# Designing a nanobody against an EGF-like domain protein

The target is an EGF-like domain-containing protein from the Aspidochirotida, a group of sea cucumbers. The sequence used here may be just one domain of it.

Target sequence: MICINTQGSFTCECDSDHSWVENQCVANPYRSDLRCGGGFIAPNGDVAICNKDGVFYCCSNANWCGNTIHHCICSGCINYRGFRR

Starting nanobody (VHH): EVQLVESGGGLVQPGGSLRLSCAASGFTFSDALMAWFRQAPGKEREGVSGIDIRDGTTYYADSVKGRFTISSDNAKNTVYLQMNSLRPEDTAVYYCARVDTERQGGHTIITDIYWGKGTLVTVSS

Predicted starting complex, target first:
Amino acid sequence: MICINTQGSFTCECDSDHSWVENQCVANPYRSDLRCGGGFIAPNGDVAICNKDGVFYCCSNANWCGNTIHHCICSGCINYRGFRR
Amino acid sequence: EVQLVESGGGLVQPGGSLRLSCAASGFTFSDALMAWFRQAPGKEREGVSGIDIRDGTTYYADSVKGRFTISSDNAKNTVYLQMNSLRPEDTAVYYCARVDTERQGGHTIITDIYWGKGTLVTVSS
Repeated sequence: MICINTQGSFTCECDSDHSWVENQCVANPYRSDLRCGGGFIAPNGDVAICNKDGVFYCCSNANWCGNTIHHCICSGCINYRGFRR
Repeated sequence: EVQLVESGGGLVQPGGSLRLSCAASGFTFSDALMAWFRQAPGKEREGVSGIDIRDGTTYYADSVKGRFTISSDNAKNTVYLQMNSLRPEDTAVYYCARVDTERQGGHTIITDIYWGKGTLVTVSS
């Protein structure tokens, strides 16, 4: 958590590697550079995924997060929102 | 038996429009993941656009975004690709596809793709 003092007050927010969950910063399972899959480690220490709640929720077979057909519908692509099946 | 029958291909001038149709049968259309792929001479087949029939979510290649629109008529078991502002590099055989998926843990992967016969689109002066 990063807090900035503003003349007797302050504003707090998580850095880019964490998200605010239940009053604390939790390490993201996804990377800010939009890399994913094998060879890419997320801030939480696991193999990076894509943020299912974000804009770029599919991992392409070239290890990039995105929302195009090349990211979501290909052999080796992973859709973290699911195709509702 | 799964059947996918494409139509609507042809010769068109640059900047023109075409609408492709894909009549589907032999499976439950209402929960299908459908897509259009294309293959230009000497190139690998590539994805163009997809649609999840259940919720209407659409997918596009960056090269066609804003020019192509995928849609469906669920009563007719038909998927459409409206192609506007066509360019010579859009010349290809266009294939309708049904895309099968499998849930693995908290995510979904593609397990198989069933192809139509294709319809040729030629964009030339």

Residues are numbered sequentially along each chain, not by an antibody scheme. All structures and effects on binding come from computation, not experiment.

The site lies toward the target's C-terminus and is mostly loop, with Ile69, His70 and Cys72 in helix. It offers hydrophobic side chains, including Ile73, Ile78, Tyr80 and Phe83, and ends in the positively charged Arg84 and Arg85. The nanobody approaches with all three of its binding loops, CDR1 to CDR3, while its framework residues Gly47 and Tyr60 make backbone hydrogen bonds to target His70 and Ile69, respectively.

Each variant is made from, and compared with, the best design so far, called the current lead. Mutations are always in the binder, and target residues are identified as such.

## 1. Leu33 to Phe

Following Leu33 to Phe, the binder is predicted to bind much more weakly. In the current lead, this CDR1 leucine rests against target Ile73 and Phe83, whereas the variant cannot be placed reliably on the target. Phenylalanine is also hydrophobic, so its larger, rigid ring is the likely problem. Leucine stays.

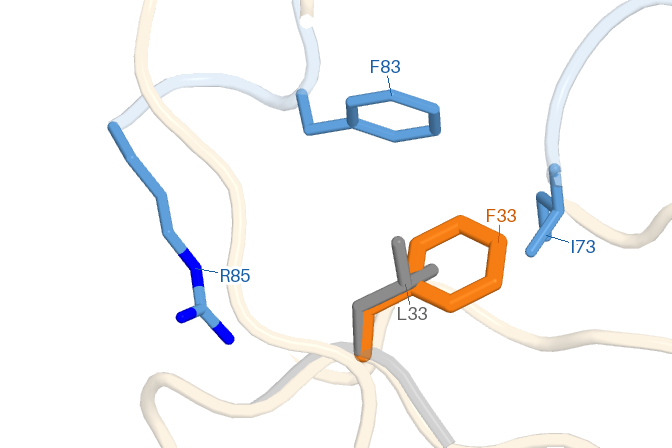
Leu33 to Phe, laid onto the earlier pose near target Ile73, Phe83 and Arg85, with the old side chain gray, the new one orange and target residues blue. Dashes in these pictures mark polar contacts in a single prediction; the discussion ignores those that don't recur across predictions.

## 2. Tyr59 to Ser and Gly106 to Ala

One would expect this variant to bind far more weakly than the current lead, and its position on the target is uncertain. Tyr59 in CDR2 spans target Tyr57, Ile69, Cys72, Ile73 and Phe83, while Gly106 in CDR3 only grazes target Tyr80. Losing the broad ring seems the likelier cause, though the mutations are not separated. Neither is kept.

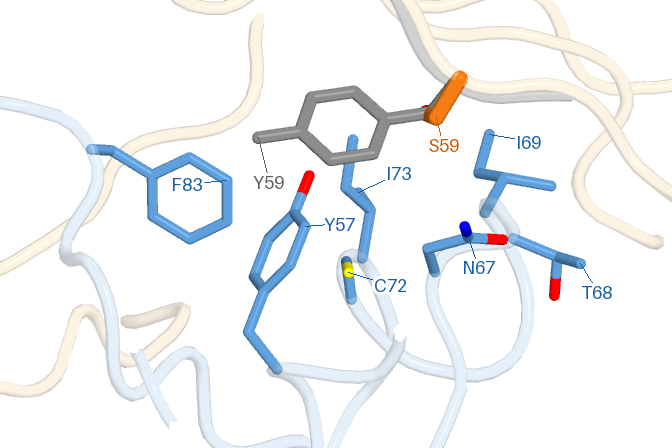
Tyr59 to Ser, overlaid on the earlier pose near target Tyr57, Ile69, Cys72, Ile73 and Phe83.

## 3. Gly50 to Glu and Tyr59 to Lys

Checked in silico, this pair looks like a major downgrade, with no dependable binding arrangement. Gly50 in CDR2 lies at the edge of contact with target Ile69 and Ile73, which Tyr59 also covers. Both mutations bring charge to a hydrophobic patch, where shedding water would be costly. Either could be responsible, and both are discarded.

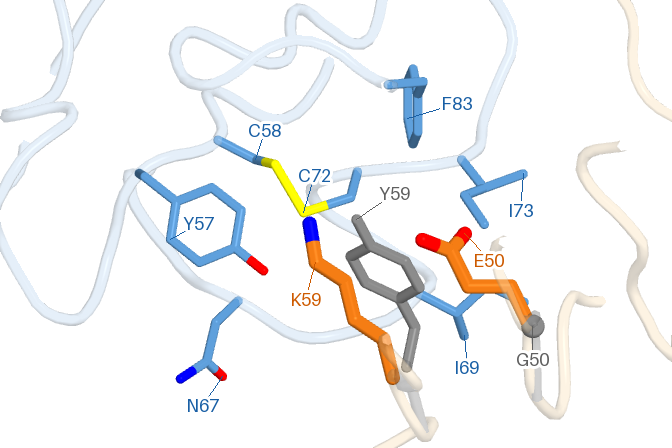
Gly50 to Glu and Tyr59 to Lys, overlaid on the earlier pose near target Tyr57, Ile69, Ile73 and Phe83.

## 4. Thr101 to His

The predicted verdict on Thr101 to His is improved binding. Both side chains at this CDR3 position lie against target Phe83, while binder Thr108 loses contact with target Gly82. A histidine ring can pair well with an aromatic neighbor, but the contacts offer no clear reason for the gain. This variant becomes the current lead.

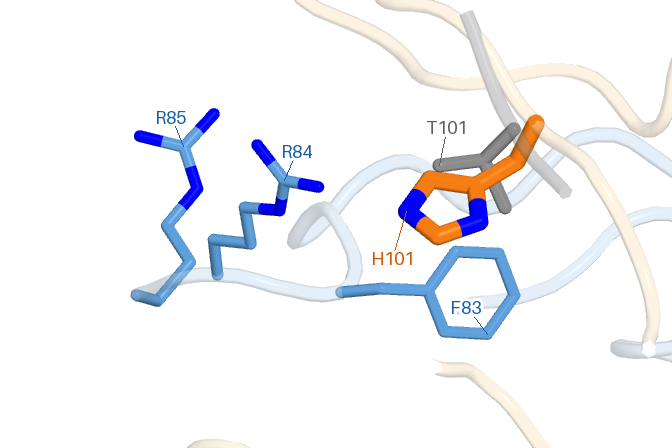
Thr101 to His, with target Phe83, Arg84 and Arg85.

## 5. Ile110 to Val

With Ile110 to Val, computed binding goes down. Valine keeps this CDR3 position's contacts with target Ile73, Cys74 and Phe83 and adds a backbone hydrogen bond to target Cys77. Binder Thr108 also regains target Gly82. These additions do not explain a loss, but valine, one carbon smaller, may fill the hydrophobic space less completely. Isoleucine stays.

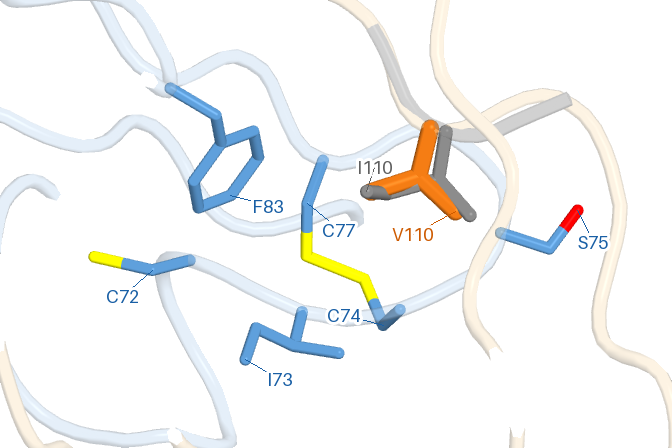
Ile110 to Val, with target Ile73, Cys74, Cys77 and Phe83.

## 6. Gly106 to Leu

Following Gly106 to Leu, the binder is predicted to bind about as strongly as before. Like glycine, leucine only brushes target Tyr80, so the added bulk apparently finds little to cover. This tolerance also points toward Tyr59 as the cause of the loss in variant 2. The current lead is unchanged.

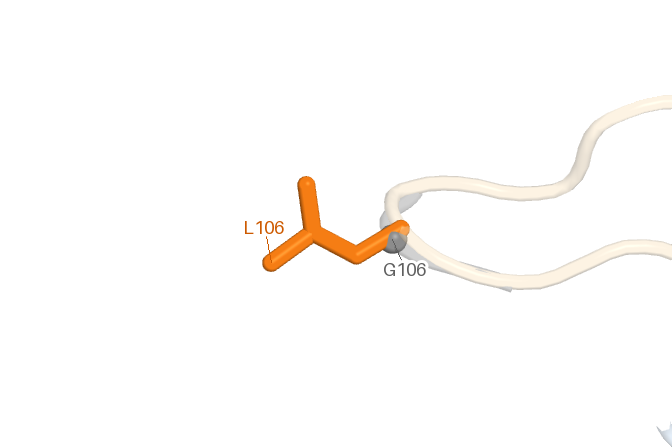
Tip of the side chain in Gly106 to Leu, with no target residue close enough to be drawn.

## 7. Tyr59 to Met

One would expect the Tyr59 to Met variant to bind much more weakly than the current lead. Tyrosine covers target Ile69, Cys72, Ile73 and Phe83, but methionine yields no trustworthy pose. With no accompanying mutation, this suggests that hydrophobicity alone is not enough and that the broad, flat ring suits the patch. Tyrosine stays.

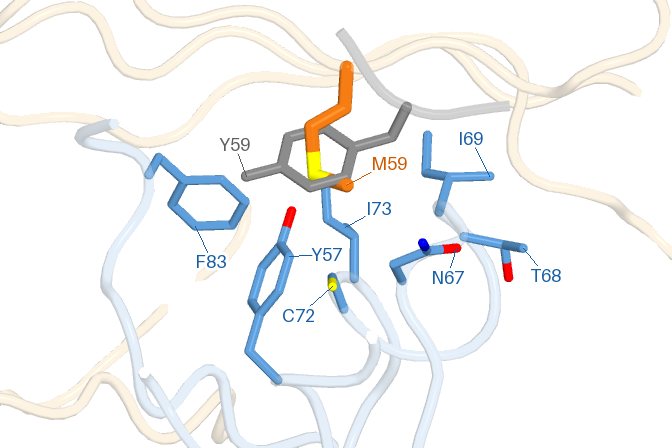
Tyr59 to Met, with target Tyr57, Ile69, Cys72, Ile73 and Phe83.

## 8. Asp31 to His and Leu33 to Gly

In silico, these CDR1 mutations look like a severe downgrade, and the variant finds no convincing placement. Asp31 has no lasting contact with the target, whereas glycine removes the side chain that meets target Ile73 and Phe83. A gap there, or a more flexible loop, is a plausible cause, although His31 may contribute. Both are dropped.

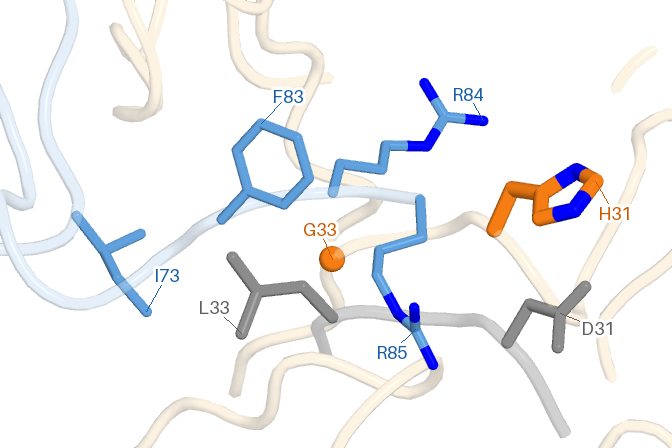
Asp31 to His and Leu33 to Gly, with target Ile73, Phe83, Arg84 and Arg85.

## 9. Leu33 to Arg

The computed verdict on Leu33 to Arg is greatly reduced binding, with no reliable pose. Arginine puts a long, charged side chain where leucine meets target Ile73 and Phe83, close to the target's already positive tail. Both size and charge probably count against it, and Leu33 remains.

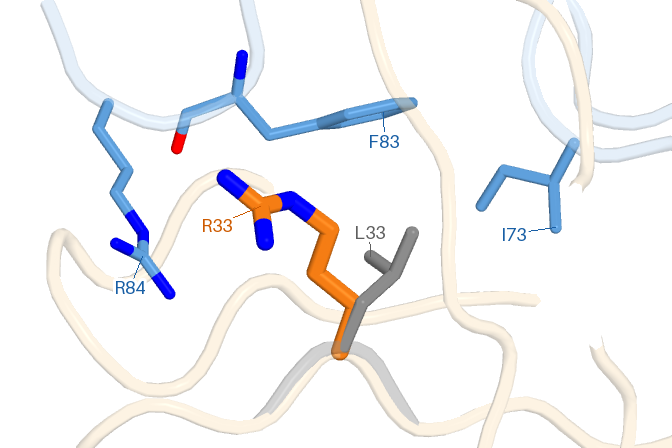
Leu33 to Arg, overlaid on the earlier pose near target Ile73, Phe83 and Arg84.

## 10. Thr108 to Ser

With Thr108 to Ser, predicted binding goes up. This CDR3 residue keeps its backbone hydrogen bond with target Asn79 and its contact with target Phe83. Serine additionally touches target Gly82 and hydrogen bonds to the Phe83 backbone, while binder Arg54 gains a hydrogen bond to the backbone of target Arg85. Removing threonine's methyl group may let the hydroxyl settle closer to the target loop. The current lead now carries His101 and Ser108.

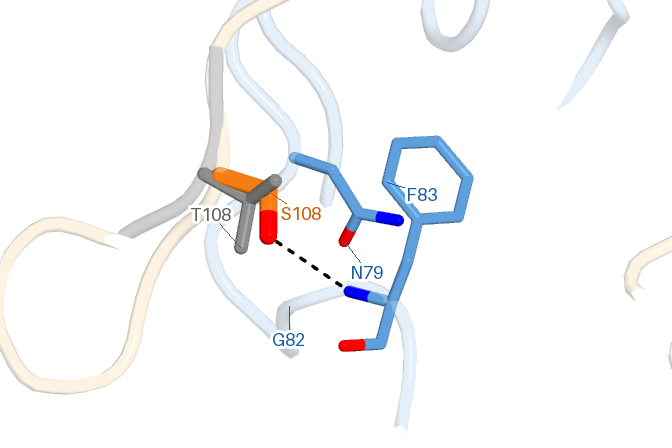
Thr108 to Ser, with target Asn79, Gly82 and Phe83.

## 11. Arg103 to Ile

Following Arg103 to Ile, the binder is expected to bind more weakly. Arginine in CDR3 lies along target Arg85, whereas isoleucine makes no persistent target contact. Arginines can rest against each other despite their like charges, and the shorter isoleucine probably lacks the reach. Arg103 is retained.

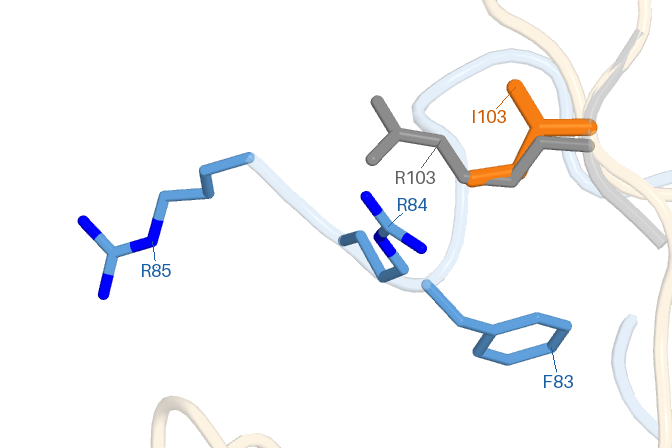
Arg103 to Ile, with target Phe83, Arg84 and Arg85.

## 12. Leu33 to Trp and Arg54 to Glu

One would expect this variant to bind far more weakly than the current lead, and no credible pose emerges. Arg54 in CDR2 lies against target Arg84 and Arg85 and hydrogen bonds to the latter's backbone. Glutamate would complement their charge, but its effect cannot be separated from tryptophan's. Given the phenylalanine result, crowding near target Ile73 and Phe83 could suffice. Neither mutation is kept.

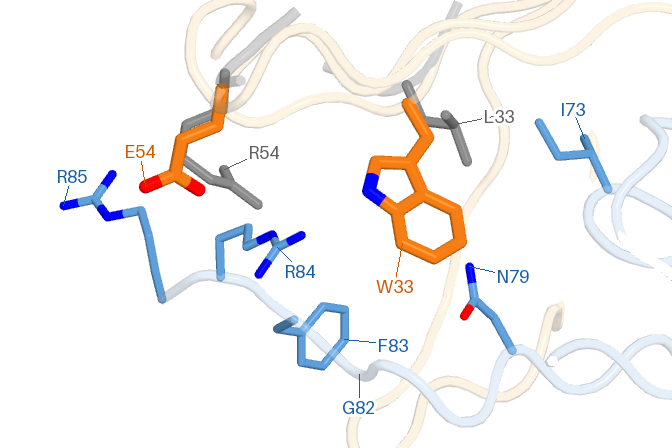
Leu33 to Trp and Arg54 to Glu, with target Ile73, Phe83, Arg84 and Arg85.

## 13. His107 to Met and Ile109 to Thr

Checked in silico, this CDR3 pair looks like an upgrade. The partners are unchanged: position 107 meets target Ile78 and Tyr80, and position 109 meets target Ile78. Flexible, nonpolar methionine may fit that surface better, while threonine keeps isoleucine's branching with less hydrophobic area. Neither can be credited alone, and both join the current lead.

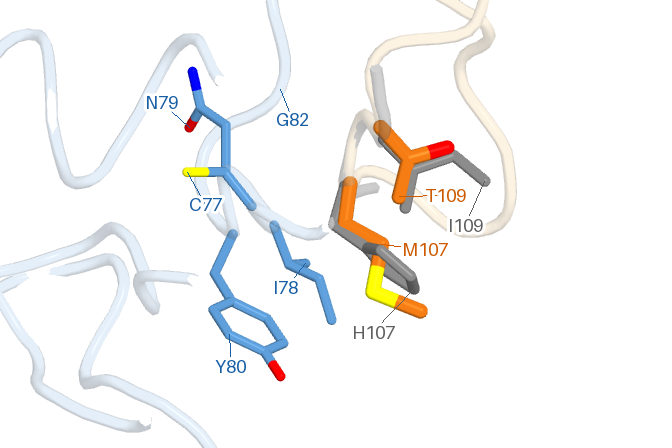
His107 to Met and Ile109 to Thr, with target Ile78, Asn79 and Tyr80.

## 14. Tyr59 to Thr

The predicted verdict on Tyr59 to Thr is reduced binding. Threonine still touches target Ile69 and forms hydrogen bonds to the backbones of target Asn67 and Ile69, but gives up target Cys72, Ile73 and Phe83. The new polar contacts apparently do not repay the lost ring coverage. Tyr59 stays.

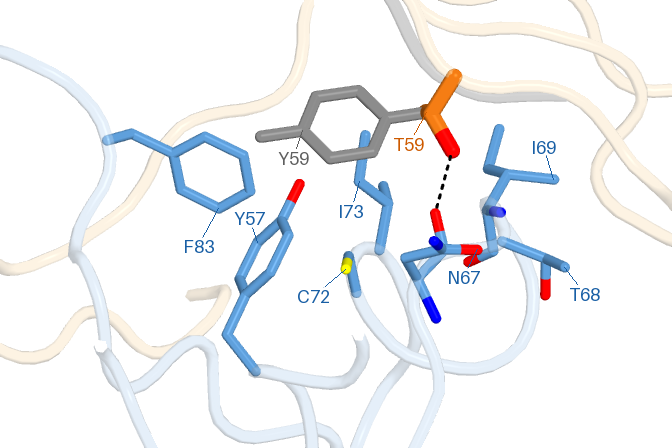
Tyr59 to Thr, with target Asn67, Ile69, Cys72, Ile73 and Phe83.

## 15. His101 to Thr

With His101 returned to Thr, computed binding stays about the same. Either residue touches target Phe83, although binder Thr109 loses contact with target Ile78. Histidine's earlier advantage does not reappear, so it may depend on the surrounding loop, which has since changed. The current lead keeps His101.

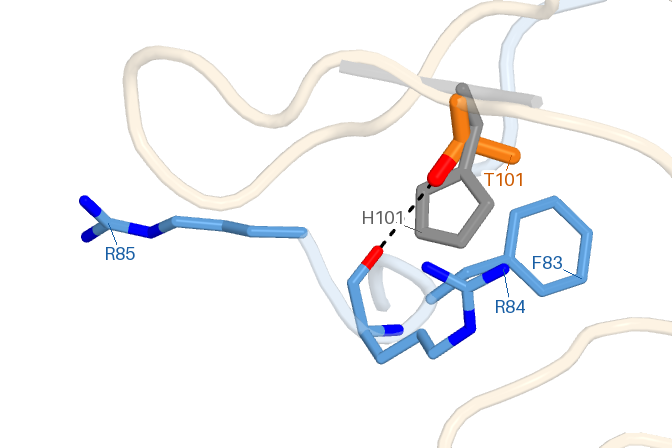
His101 to Thr, with target Phe83, Arg84 and Arg85.

## 16. Leu33 to Ile and Asp112 to Asn

Following these mutations, the binder is predicted to bind about as well as before. Ile33 keeps target Phe83 but loses target Ile73, and position 112 in CDR3 has no regular target contact in either form. Binder Asp55 also loses its salt bridge to target Arg84. Isoleucine is probably tolerated because it matches leucine's size and nonpolar character. Neither mutation is adopted.

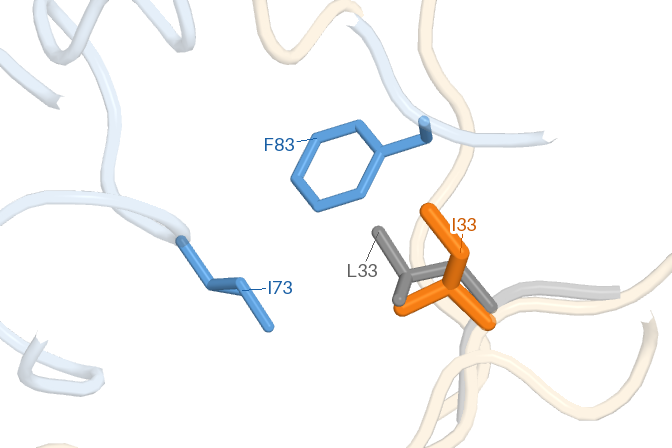
Leu33 to Ile, with target Ile73 and Phe83.

## 17. Val99 to Phe

One would expect the Val99 to Phe variant to bind more weakly than the current lead. This CDR3 position still touches target Ile73, but binder Ile110 loses both target Ile73 and Phe83. The larger ring seems to displace a useful neighbor without gaining a new partner. Valine stays.

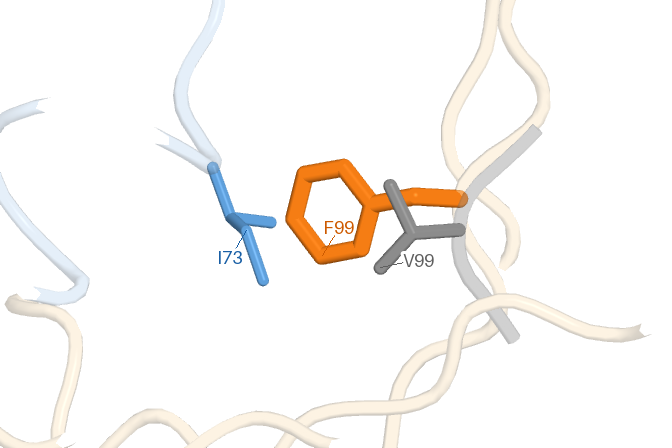
Val99 to Phe, with target Ile73.

## 18. Ile113 to Glu

In silico, Ile113 to Glu looks like a large downgrade. Isoleucine, near the end of CDR3, has no stable target contact, and glutamate only skims target Ser75, so the contacts do not explain the loss. Isoleucine may support the loop's shape in a way a charged residue cannot. It is retained.

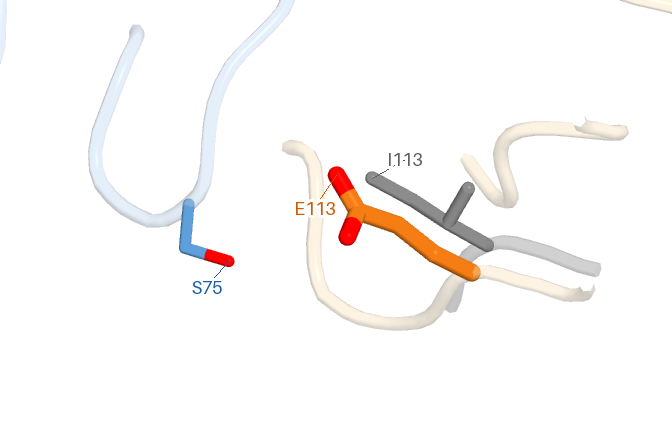
Ile113 to Glu, with target Ser75.

## 19. Asp55 to Glu

The computed verdict on Asp55 to Glu is essentially unchanged binding. The longer CDR2 side chain still lies against target Arg84 but loses the salt bridge, and binder Ile110 loses contact with target Phe83. As in variant 16, the salt bridge appears dispensable, perhaps because water competes for the charges. Asp55 remains.

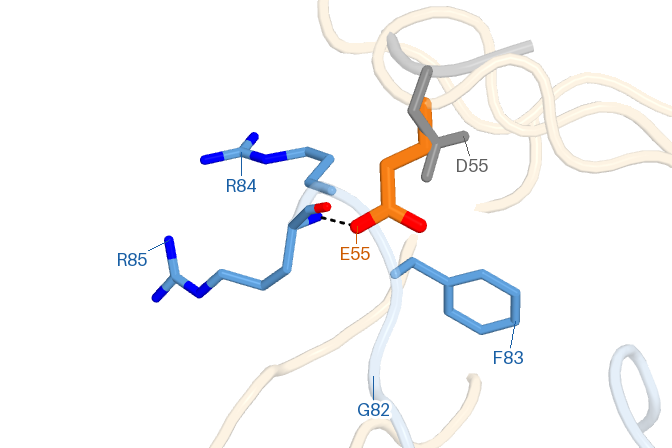
Asp55 to Glu, with target Phe83, Arg84 and Arg85.

## The final design

The best design overall is variant 13, which carries Thr101 to His, His107 to Met, Thr108 to Ser and Ile109 to Thr, all in CDR3. It is predicted to bind far better than the starting nanobody, with moderate confidence in the modelled interface.

Final sequence: EVQLVESGGGLVQPGGSLRLSCAASGFTFSDALMAWFRQAPGKEREGVSGIDIRDGTTYYADSVKGRFTISSDNAKNTVYLQMNSLRPEDTAVYYCARVDHERQGGMSTITDIYWGKGTLVTVSS

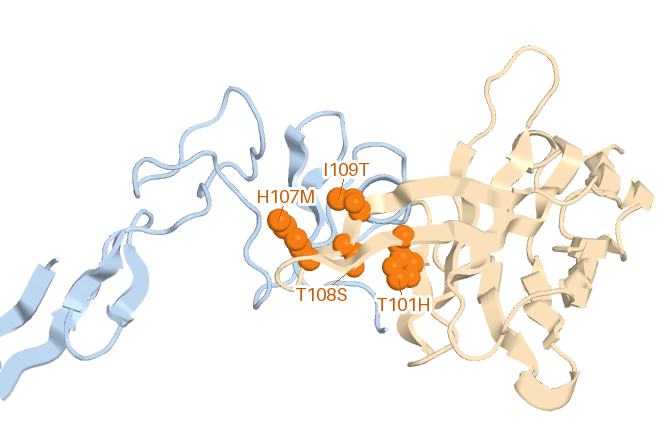
The final complex, with the target pale blue, the binder pale orange and side chains that differ from the start as orange spheres.

## What this target wants from a binder

The predictions favor a closely fitted hydrophobic center around target Ile73 and Phe83. On the binder, that means tyrosine at 59, a medium aliphatic side chain such as leucine at 33, compact valine at 99, and isoleucine rather than valine at 110.

Along target Ile78 to Phe83, they favor small, polar serine at binder position 108, where it can hydrogen bond to the target's backbone, flanked by Met107 and Thr109 as a pair. Binder position 101 accepts histidine or threonine, and 106 accepts glycine or leucine.

At the target's arginine tail, long Arg103 on the binder is preferred to isoleucine despite the like charge. Binder Arg54 also contacts the tail but is never tested alone, and the salt bridge from binder Asp55 appears optional.

The predictions argue against bulky rings at binder positions 33 and 99, charged or very small residues in the hydrophobic center, and any of the tested replacements for Tyr59. They also disfavor glutamate at 113, even though that position makes almost no contact with the target.